# Self-Test: Binder Edits Against a GCN5-Related N-Acetyltransferase

The target is a GCN5-related N-acetyltransferase from Rhodospirillales, and the binder is a small designed protein.

Target sequence: MIAPNPWRAMTAQDLALTYPLGEEIHSGFPESPAVQPERLALFPAGCRVAEDAKGTLLGYCISHPGVSGRPPALDSLLGGLPAGADCLYIHDVCLRREARGQGLVGLLLGALADLARDHGLGALALTAVGGADGVWRRHGFTDQPIDAALRAKLASYRGIALPMVRRL

Starting binder sequence, the first parent sequence: MSKEEIEKIKKELEELKKLREKKEKIFKKLKEELKKAKEKNPDPNSKEVQEAASKLKNNYMEMIFNIYEIYEKIRKLEAAQ

Every structure and binding outcome here is computed, scored on interfaces that a model generated, and none has been measured.

## Round 1: E to D at position 24, K to L at position 31, I to L at position 64

In the parent sequence, E24 and K31 sit on the binder's first helix. E24 hydrogen-bonds the target's S32, and K31 forms a salt bridge with the target's E23. On the second helix, I64 lies against the target's L15 and P37. If you can, please tell me: with these three edits, does the binder become less sticky toward the target?

Result: Yes, far less sticky, by prediction. The parent sequence stays. The model finds no dependable placement for the edited binder, so its new contacts can't be read. One likely factor is that L31 has no charge to pair with E23.

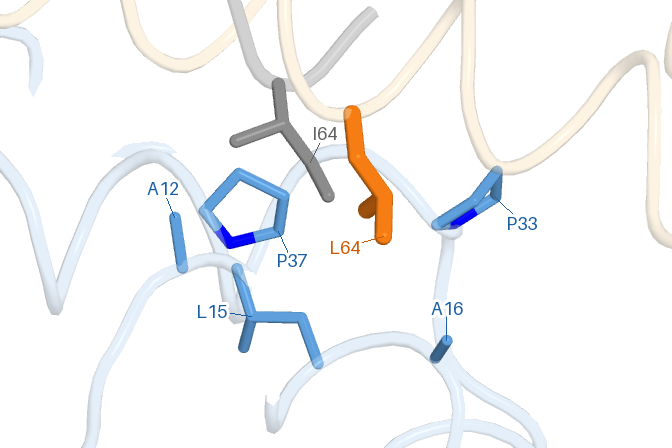
The edit I to L at position 64, with the old side chain in gray, the new one in orange and the target's residues, including L15 and P37, in blue. Dashes in these pictures mark polar contacts in a single prediction; the description keeps to bonds found in a majority of the models.

## Round 2: I to K at position 64, Y to F at position 71, I to V at position 74

All three positions are on the second helix. I64 touches the target's L15 and P37. Y71 hydrogen-bonds the target's E38 and lies against E38, A41, L42 and G79. I74 only grazes G79. Do these edits cost us anything in binding to the target?

Result: Yes, a large loss of binding is predicted, and the parent sequence stays. Again the modelled placement is too uncertain to read contacts from. The charge on K64 probably suits nonpolar L15 and P37 poorly, though the three edits aren't separated.

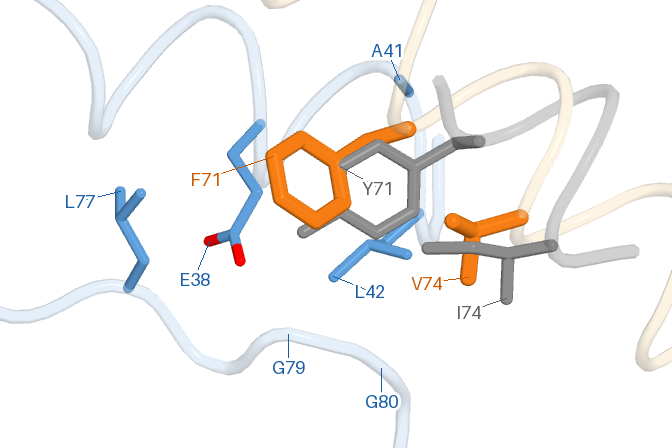
The edits Y to F at position 71 and I to V at position 74, near the target's E38, A41, L42 and G79.

## Round 3: F to T at position 27, Y to D at position 68, Y to M at position 71

F27, on the first helix, rests against the target's Y19 and P33. Y68, on the second, meets L40 and A41. Y71 has the E38 hydrogen bond and the neighbors described in Round 2. Does this variant bind the target more tightly than the parent sequence does?

Result: No, far less tightly, the model predicts. The parent sequence stays, and no trustworthy pose shows the new contacts. A negative charge at D68 is probably a poor match for nonpolar L40 and A41.

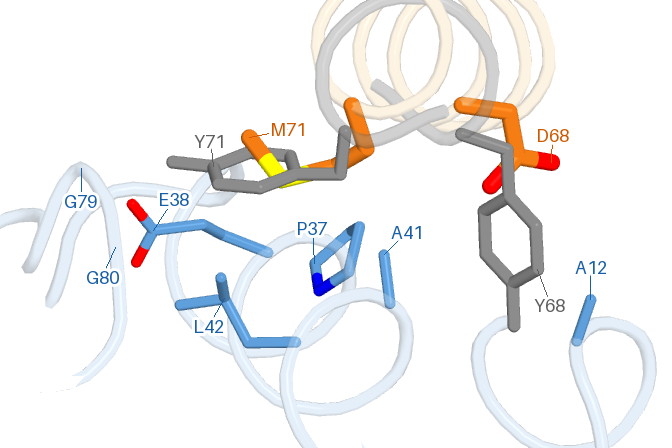
The edits Y to M at position 71 and Y to D at position 68, near the target's E38, L42 and A41.

## Round 4: Y to F at position 60, I to T at position 67, Y to F at position 68

These edits are all on the second helix. Y60 touches the target's L15, A16, Y19, P33 and P37. I67 touches A34, P37 and E38, and Y68 touches L40 and A41. Kindly say what you would expect the three edits to do to the strength of binding, if anything.

Result: Probably strengthen it. The predicted gain is plain, and this variant becomes the parent sequence. F60 keeps all its neighbors, T67 gives up A34, and F68 adds A12. Less polar than Y, F68 may suit that nonpolar patch better, but the gain belongs to the three edits together.

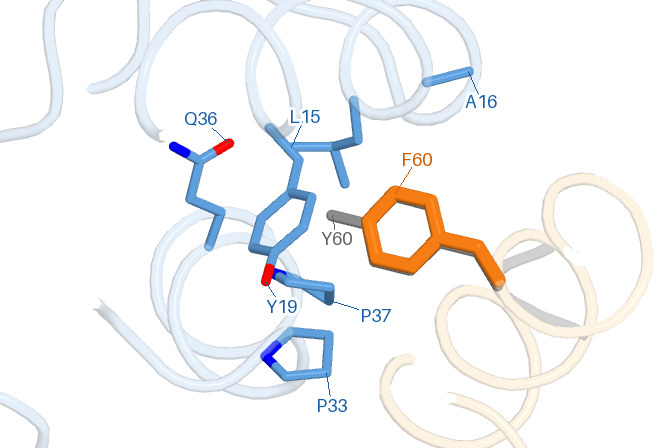
The edit Y to F at position 60, among the target's L15, A16, Y19, P33 and P37.

## Round 5: K to L at position 31, T to Y at position 67, F to L at position 68

K31 still pairs with the target's E23. T67 touches P37 and E38, and F68 touches A12, L40 and A41. Do these edits favour binding or disfavour it?

Result: They disfavour it strongly, by prediction, and the parent sequence stays. The whole pose shifts. L31 has no lasting contact with the target, Y67 turns to P33, A34 and P37, and L68 keeps A12 but swaps L40 and A41 for P37. E24 loses its bond to S32, and F27 leaves Y19. Losing the charge at position 31 may contribute.

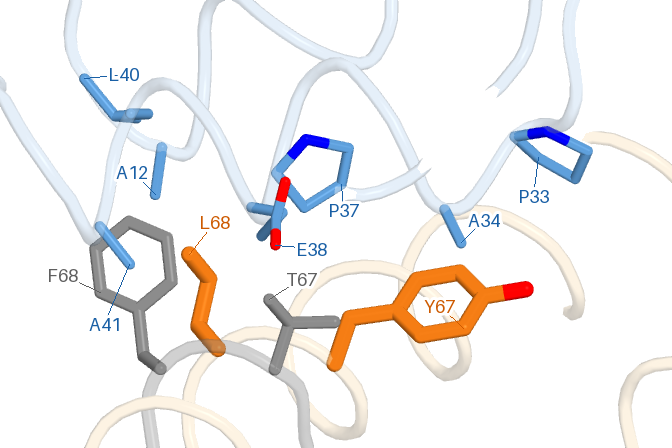
The edits F to L at position 68 and T to Y at position 67, near the target's A12, A34, P37 and L40.

## Round 6: K to N at position 31, I to F at position 64, F to Y at position 68

K31 pairs with the target's E23, I64 lies against L15 and P37, and F68 against A12, L40 and A41. If you can, please say: with these edits, does the binder become less sticky toward the target?

Result: Yes, much less sticky in the prediction, so the parent sequence stays. N31 loses touch with the target. F64 moves to A12, L40 and A41, while Y68 merely brushes A41. Uncharged N31 cannot replace the salt bridge, which may be part of the trouble.

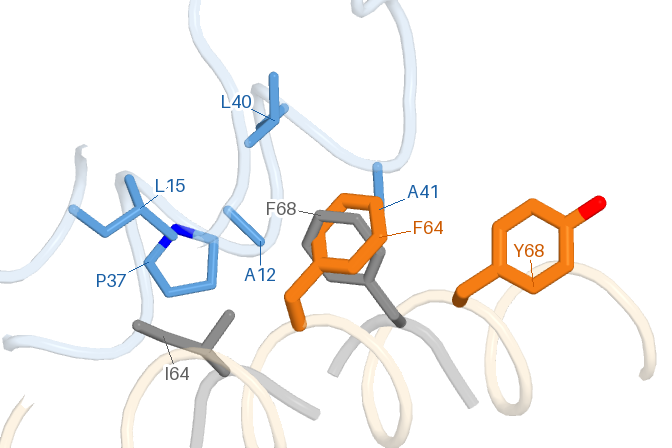
The edits I to F at position 64 and F to Y at position 68, near the target's A12, L15, L40 and A41.

## Round 7: Y to W at position 71, I to R at position 74

Y71 hydrogen-bonds the target's E38 and touches E38, A41, L42 and G79. One turn along, I74 only skims G79. Does this pair of edits cost us anything in binding to the target?

Result: Yes, a large loss is predicted, and the parent sequence stays. W71 keeps those neighbors and adds G80, but drops the hydrogen bond. The R74 side chain gains one to the backbone of G79. These contacts don't explain so large a drop.

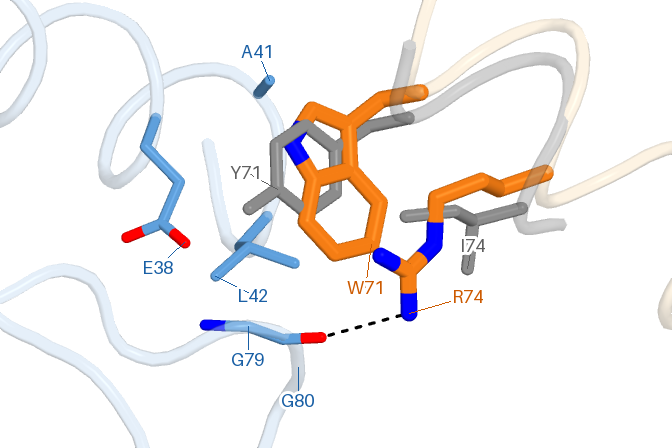
The edits Y to W at position 71 and I to R at position 74, near the target's E38, L42, G79 and G80.

## Round 8: K to H at position 31, F to Y at position 60, F to M at position 68

K31 pairs with the target's E23. F60 touches L15, A16, Y19, P33 and P37, and F68 touches A12, L40 and A41. Does this variant bind the target more tightly than the parent sequence does?

Result: No, about as tightly, according to the prediction, so the parent sequence stays. H31 hydrogen-bonds E23 and rests against it, Y60 keeps every neighbor of F60, and M68 loses only A12. M is nonpolar like F, which probably helps it stand in at position 68.

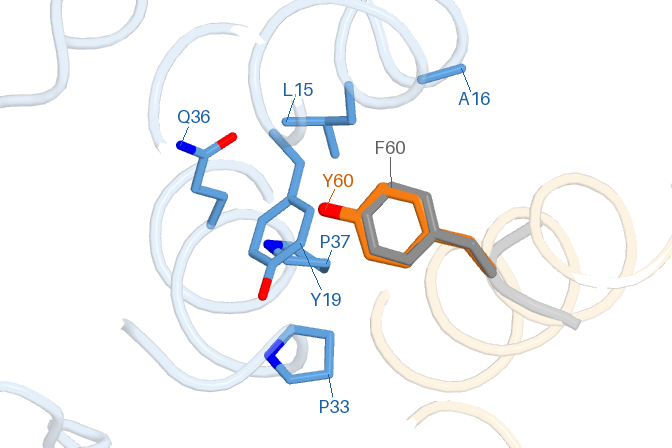
The edit F to Y at position 60, among the target's L15, A16, Y19, P33 and P37.

## Round 9: E to I at position 24, I to V at position 64

E24 hydrogen-bonds the target's S32 and touches P33. I64 touches L15 and P37. What would you expect these two edits to do to the strength of binding, if anything?

Result: Probably strengthen it. The predicted gain is plain, and this variant becomes the parent sequence. I24 gives up the hydrogen bond and only grazes S32 and A34. V64 keeps L15 and P37 and adds A12, which F65 now touches too. Nonpolar V64 suits these neighbors, though the two edits aren't tested apart.

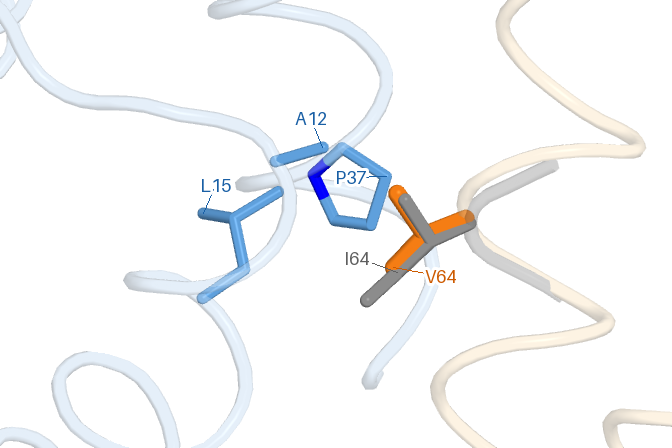
The edit I to V at position 64, near the target's A12, L15 and P37.

## Round 10: K to P at position 47, E to K at position 62, Y to Q at position 71

K47 and E62, both on the second helix, have no lasting contact with the target. Y71 hydrogen-bonds E38 and touches E38, A41, L42 and G79. Do these edits favour binding or disfavour it?

Result: Neither, it seems; predicted binding is about the same, and the parent sequence stays. P47 and K62 still touch nothing on the target. Q71 keeps E38, A41 and L42 but loses the hydrogen bond and G79. The bond to E38 may therefore be dispensable.

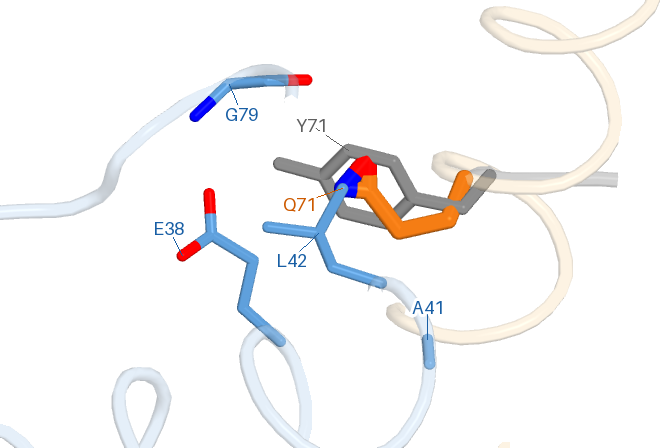
The edit Y to Q at position 71, near the target's E38, A41, L42 and G79.

## Round 11: F to H at position 27, M to E at position 61, E to A at position 78

F27 touches the target's Y19 and P33, and M61 touches Q13 and A16. E78, near the end of the second helix, has no lasting contact. With these edits, does the binder become less sticky toward the target?

Result: No, about equally sticky, by prediction, so the parent sequence stays. H27 keeps both neighbors and adds a hydrogen bond to Y19. E61 loses its contacts, and A78 makes none. H is aromatic like F, which may let it fill the same role.

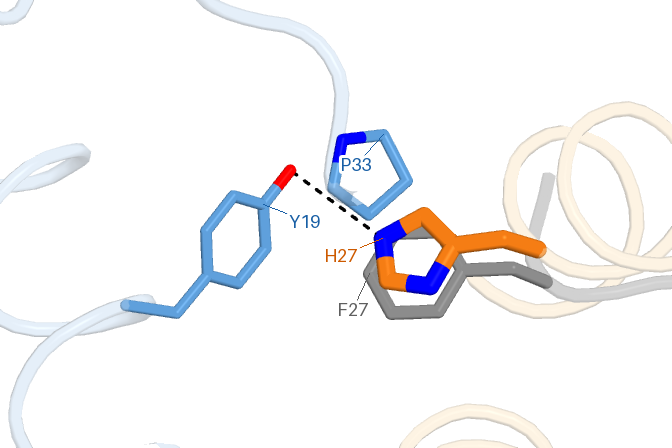
The edit F to H at position 27, beside the target's Y19 and P33.

## Round 12: F to L at position 60, M to Q at position 63, Y to F at position 71

F60 touches the target's L15, A16, Y19, P33 and P37, and M63 touches P33. Y71 hydrogen-bonds E38 and touches E38, A41, L42 and G79. Do these edits cost us anything in binding to the target?

Result: Yes, a large loss is predicted, and the parent sequence stays. L60 keeps only Y19, and Q63 keeps P33. F71 loses the hydrogen bond and G79. L60, smaller and not aromatic, probably fills its site less well.

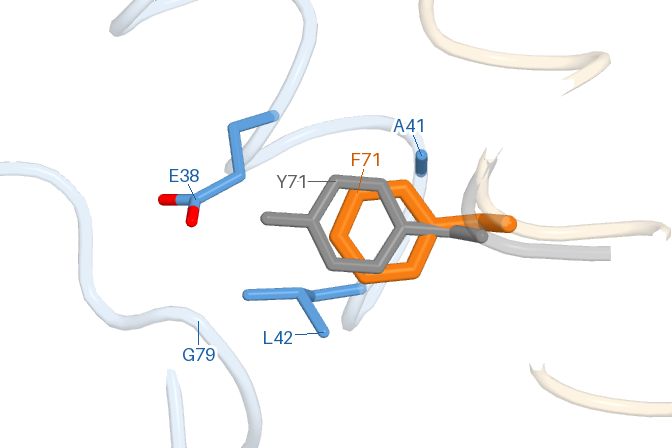
The edit Y to F at position 71, near the target's E38, A41, L42 and G79.

## Round 13: K to Y at position 57, M to I at position 61

Both residues are on the second helix. K57 touches the target's A16, and M61 touches Q13 and A16. Does this variant bind the target more tightly than the parent sequence does?

Result: No, less tightly, the model predicts, and the parent sequence stays. Y57 keeps A16, while I61 hardly reaches it. Weaker contact at position 61 can't be the full explanation, since E61 touches nothing in Round 11 and predicted binding holds there.

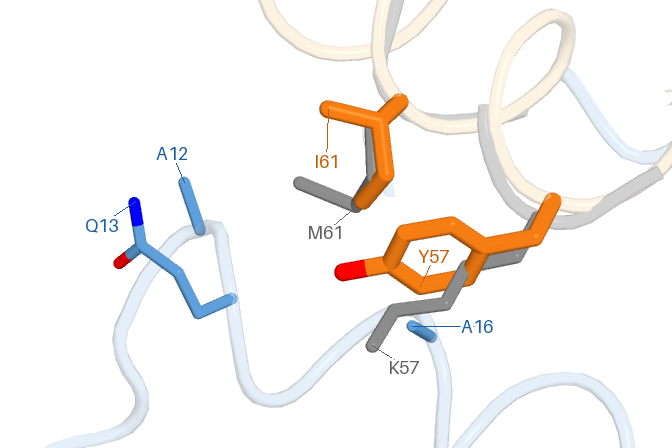
The edits M to I at position 61 and K to Y at position 57, near the target's A12, Q13 and A16.

## Round 14: M to I at position 63, F to Y at position 65, Y to Q at position 71

M63 touches the target's P33, and F65 touches A12. Y71 hydrogen-bonds E38 and touches E38, A41, L42 and G79. What would you expect these edits to do to the strength of binding, if anything?

Result: Probably strengthen it. The predicted gain is plain, and this variant becomes the parent sequence. I63 adds A34. Y65 keeps A12 and gains a hydrogen bond to Q13. Q71 keeps E38, A41 and L42, and its side chain hydrogen-bonds the backbone of G79. Y65 pairs an aromatic ring with a polar group, which may suit A12 and Q13 together, but no single edit can be credited.

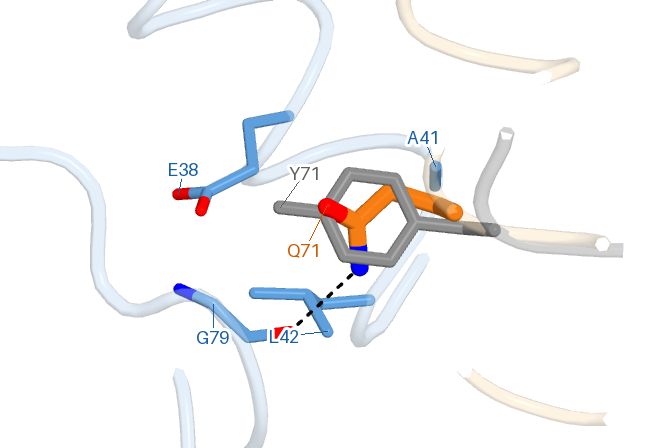
The edit Y to Q at position 71, near the target's E38, A41, L42 and G79.

## Round 15: T to W at position 67, Q to H at position 71, R to F at position 75

T67 touches the target's P37 and E38. Q71 has the contacts gained in Round 14, and the R75 side chain hydrogen-bonds the backbone of A41. Do these edits favour binding or disfavour it?

Result: They disfavour it strongly, by prediction, and the parent sequence stays. W67 gains A34, L77 and a hydrogen bond to the backbone of A34. H71 keeps only A41, now with a hydrogen bond to its backbone, and F75 touches nothing. F has no polar side-chain group to replace R75's bond, a likely part of the loss.

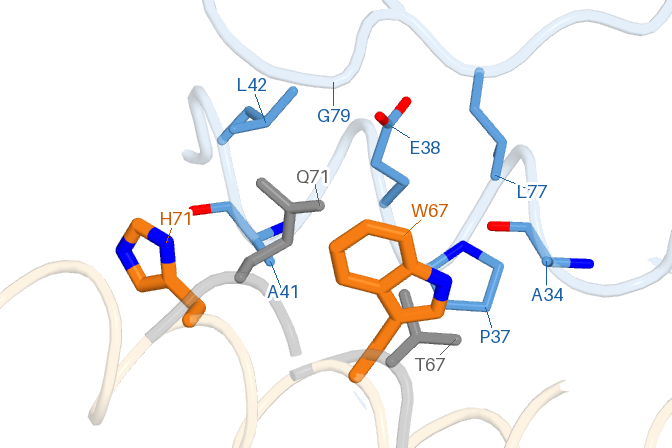
The edits T to W at position 67 and Q to H at position 71, near the target's A34, E38, A41 and L77.

## Round 16: F to W at position 60, V to A at position 64, T to L at position 67

F60 touches the target's L15, A16, Y19 and P33. V64 touches L15 and P37, and T67 touches P37 and E38. With these edits, does the binder become less sticky toward the target?

Result: Yes, far less sticky, by prediction, so the parent sequence stays. W60 loses Y19 and P33, A64 loses L15, and L67 adds A34. Q71 also loses its bond to G79. The smaller A64 probably leaves L15 less well covered.

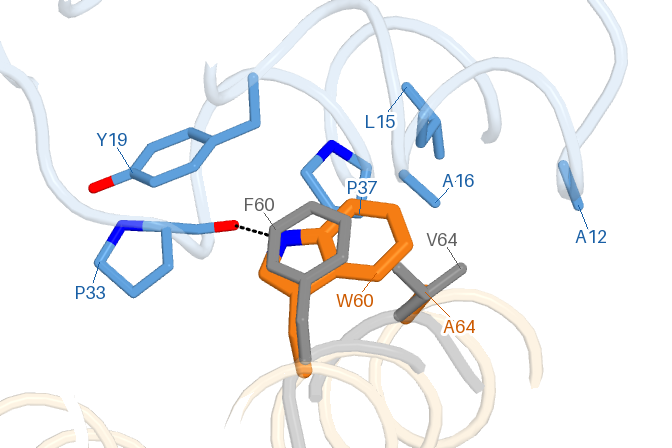
The edits F to W at position 60 and V to A at position 64, near the target's L15, A16, Y19 and P33.

## The best design

The best design overall is the variant from Round 14, predicted to bind far better than the starting sequence.

Final binder sequence: MSKEEIEKIKKELEELKKLREKKIKIFKKLKEELKKAKEKNPDPNSKEVQEAASKLKNNFMEIVYNTFEIQEKIRKLEAAQ

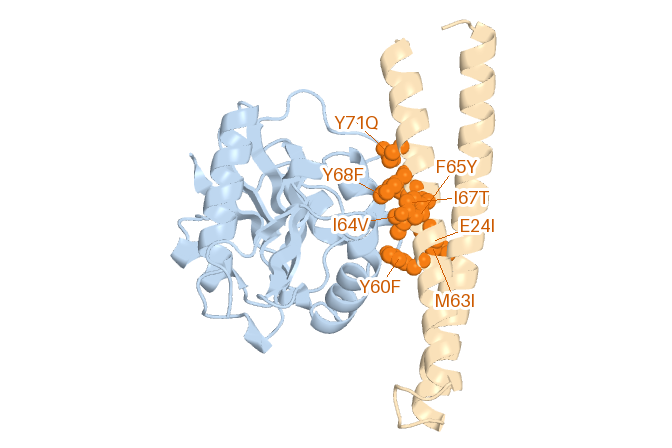
The whole final complex, with the target in pale blue, the binder in pale orange and the side chains that differ from the start as orange spheres.

## What this target wants from a binder

The predictions favor a nonpolar center on the second helix. Position 60 wants an aromatic ring: F and Y do about equally well, while L and W appear only in variants that fall far behind. Position 64 suits V, against the target's L15 and P37; K, L, F and A all sit in losing combinations. Position 68 favors F, with M a plausible substitute, against A12, L40 and A41.

Around that center, polar groups help where they have a partner. K31 faces the target's E23, and H seems acceptable there, but L and N come with large losses. Y65 can meet both A12 and Q13. Q71 is the best-supported choice at its position, since F, M, W and H all occur in poorly ranked variants. R75 is worth keeping for its bond to the backbone of A41.

On the first helix, position 27 favors an aromatic residue, F or H, beside Y19 and P33. At position 67, small T does better than Y, W or L, even though W and L gain contacts. More contact, then, doesn't guarantee a better prediction.

What to avoid is charge against the nonpolar patch, and bulk at position 67. Most edits were tested in groups, so these are leanings rather than proven rules for single residues.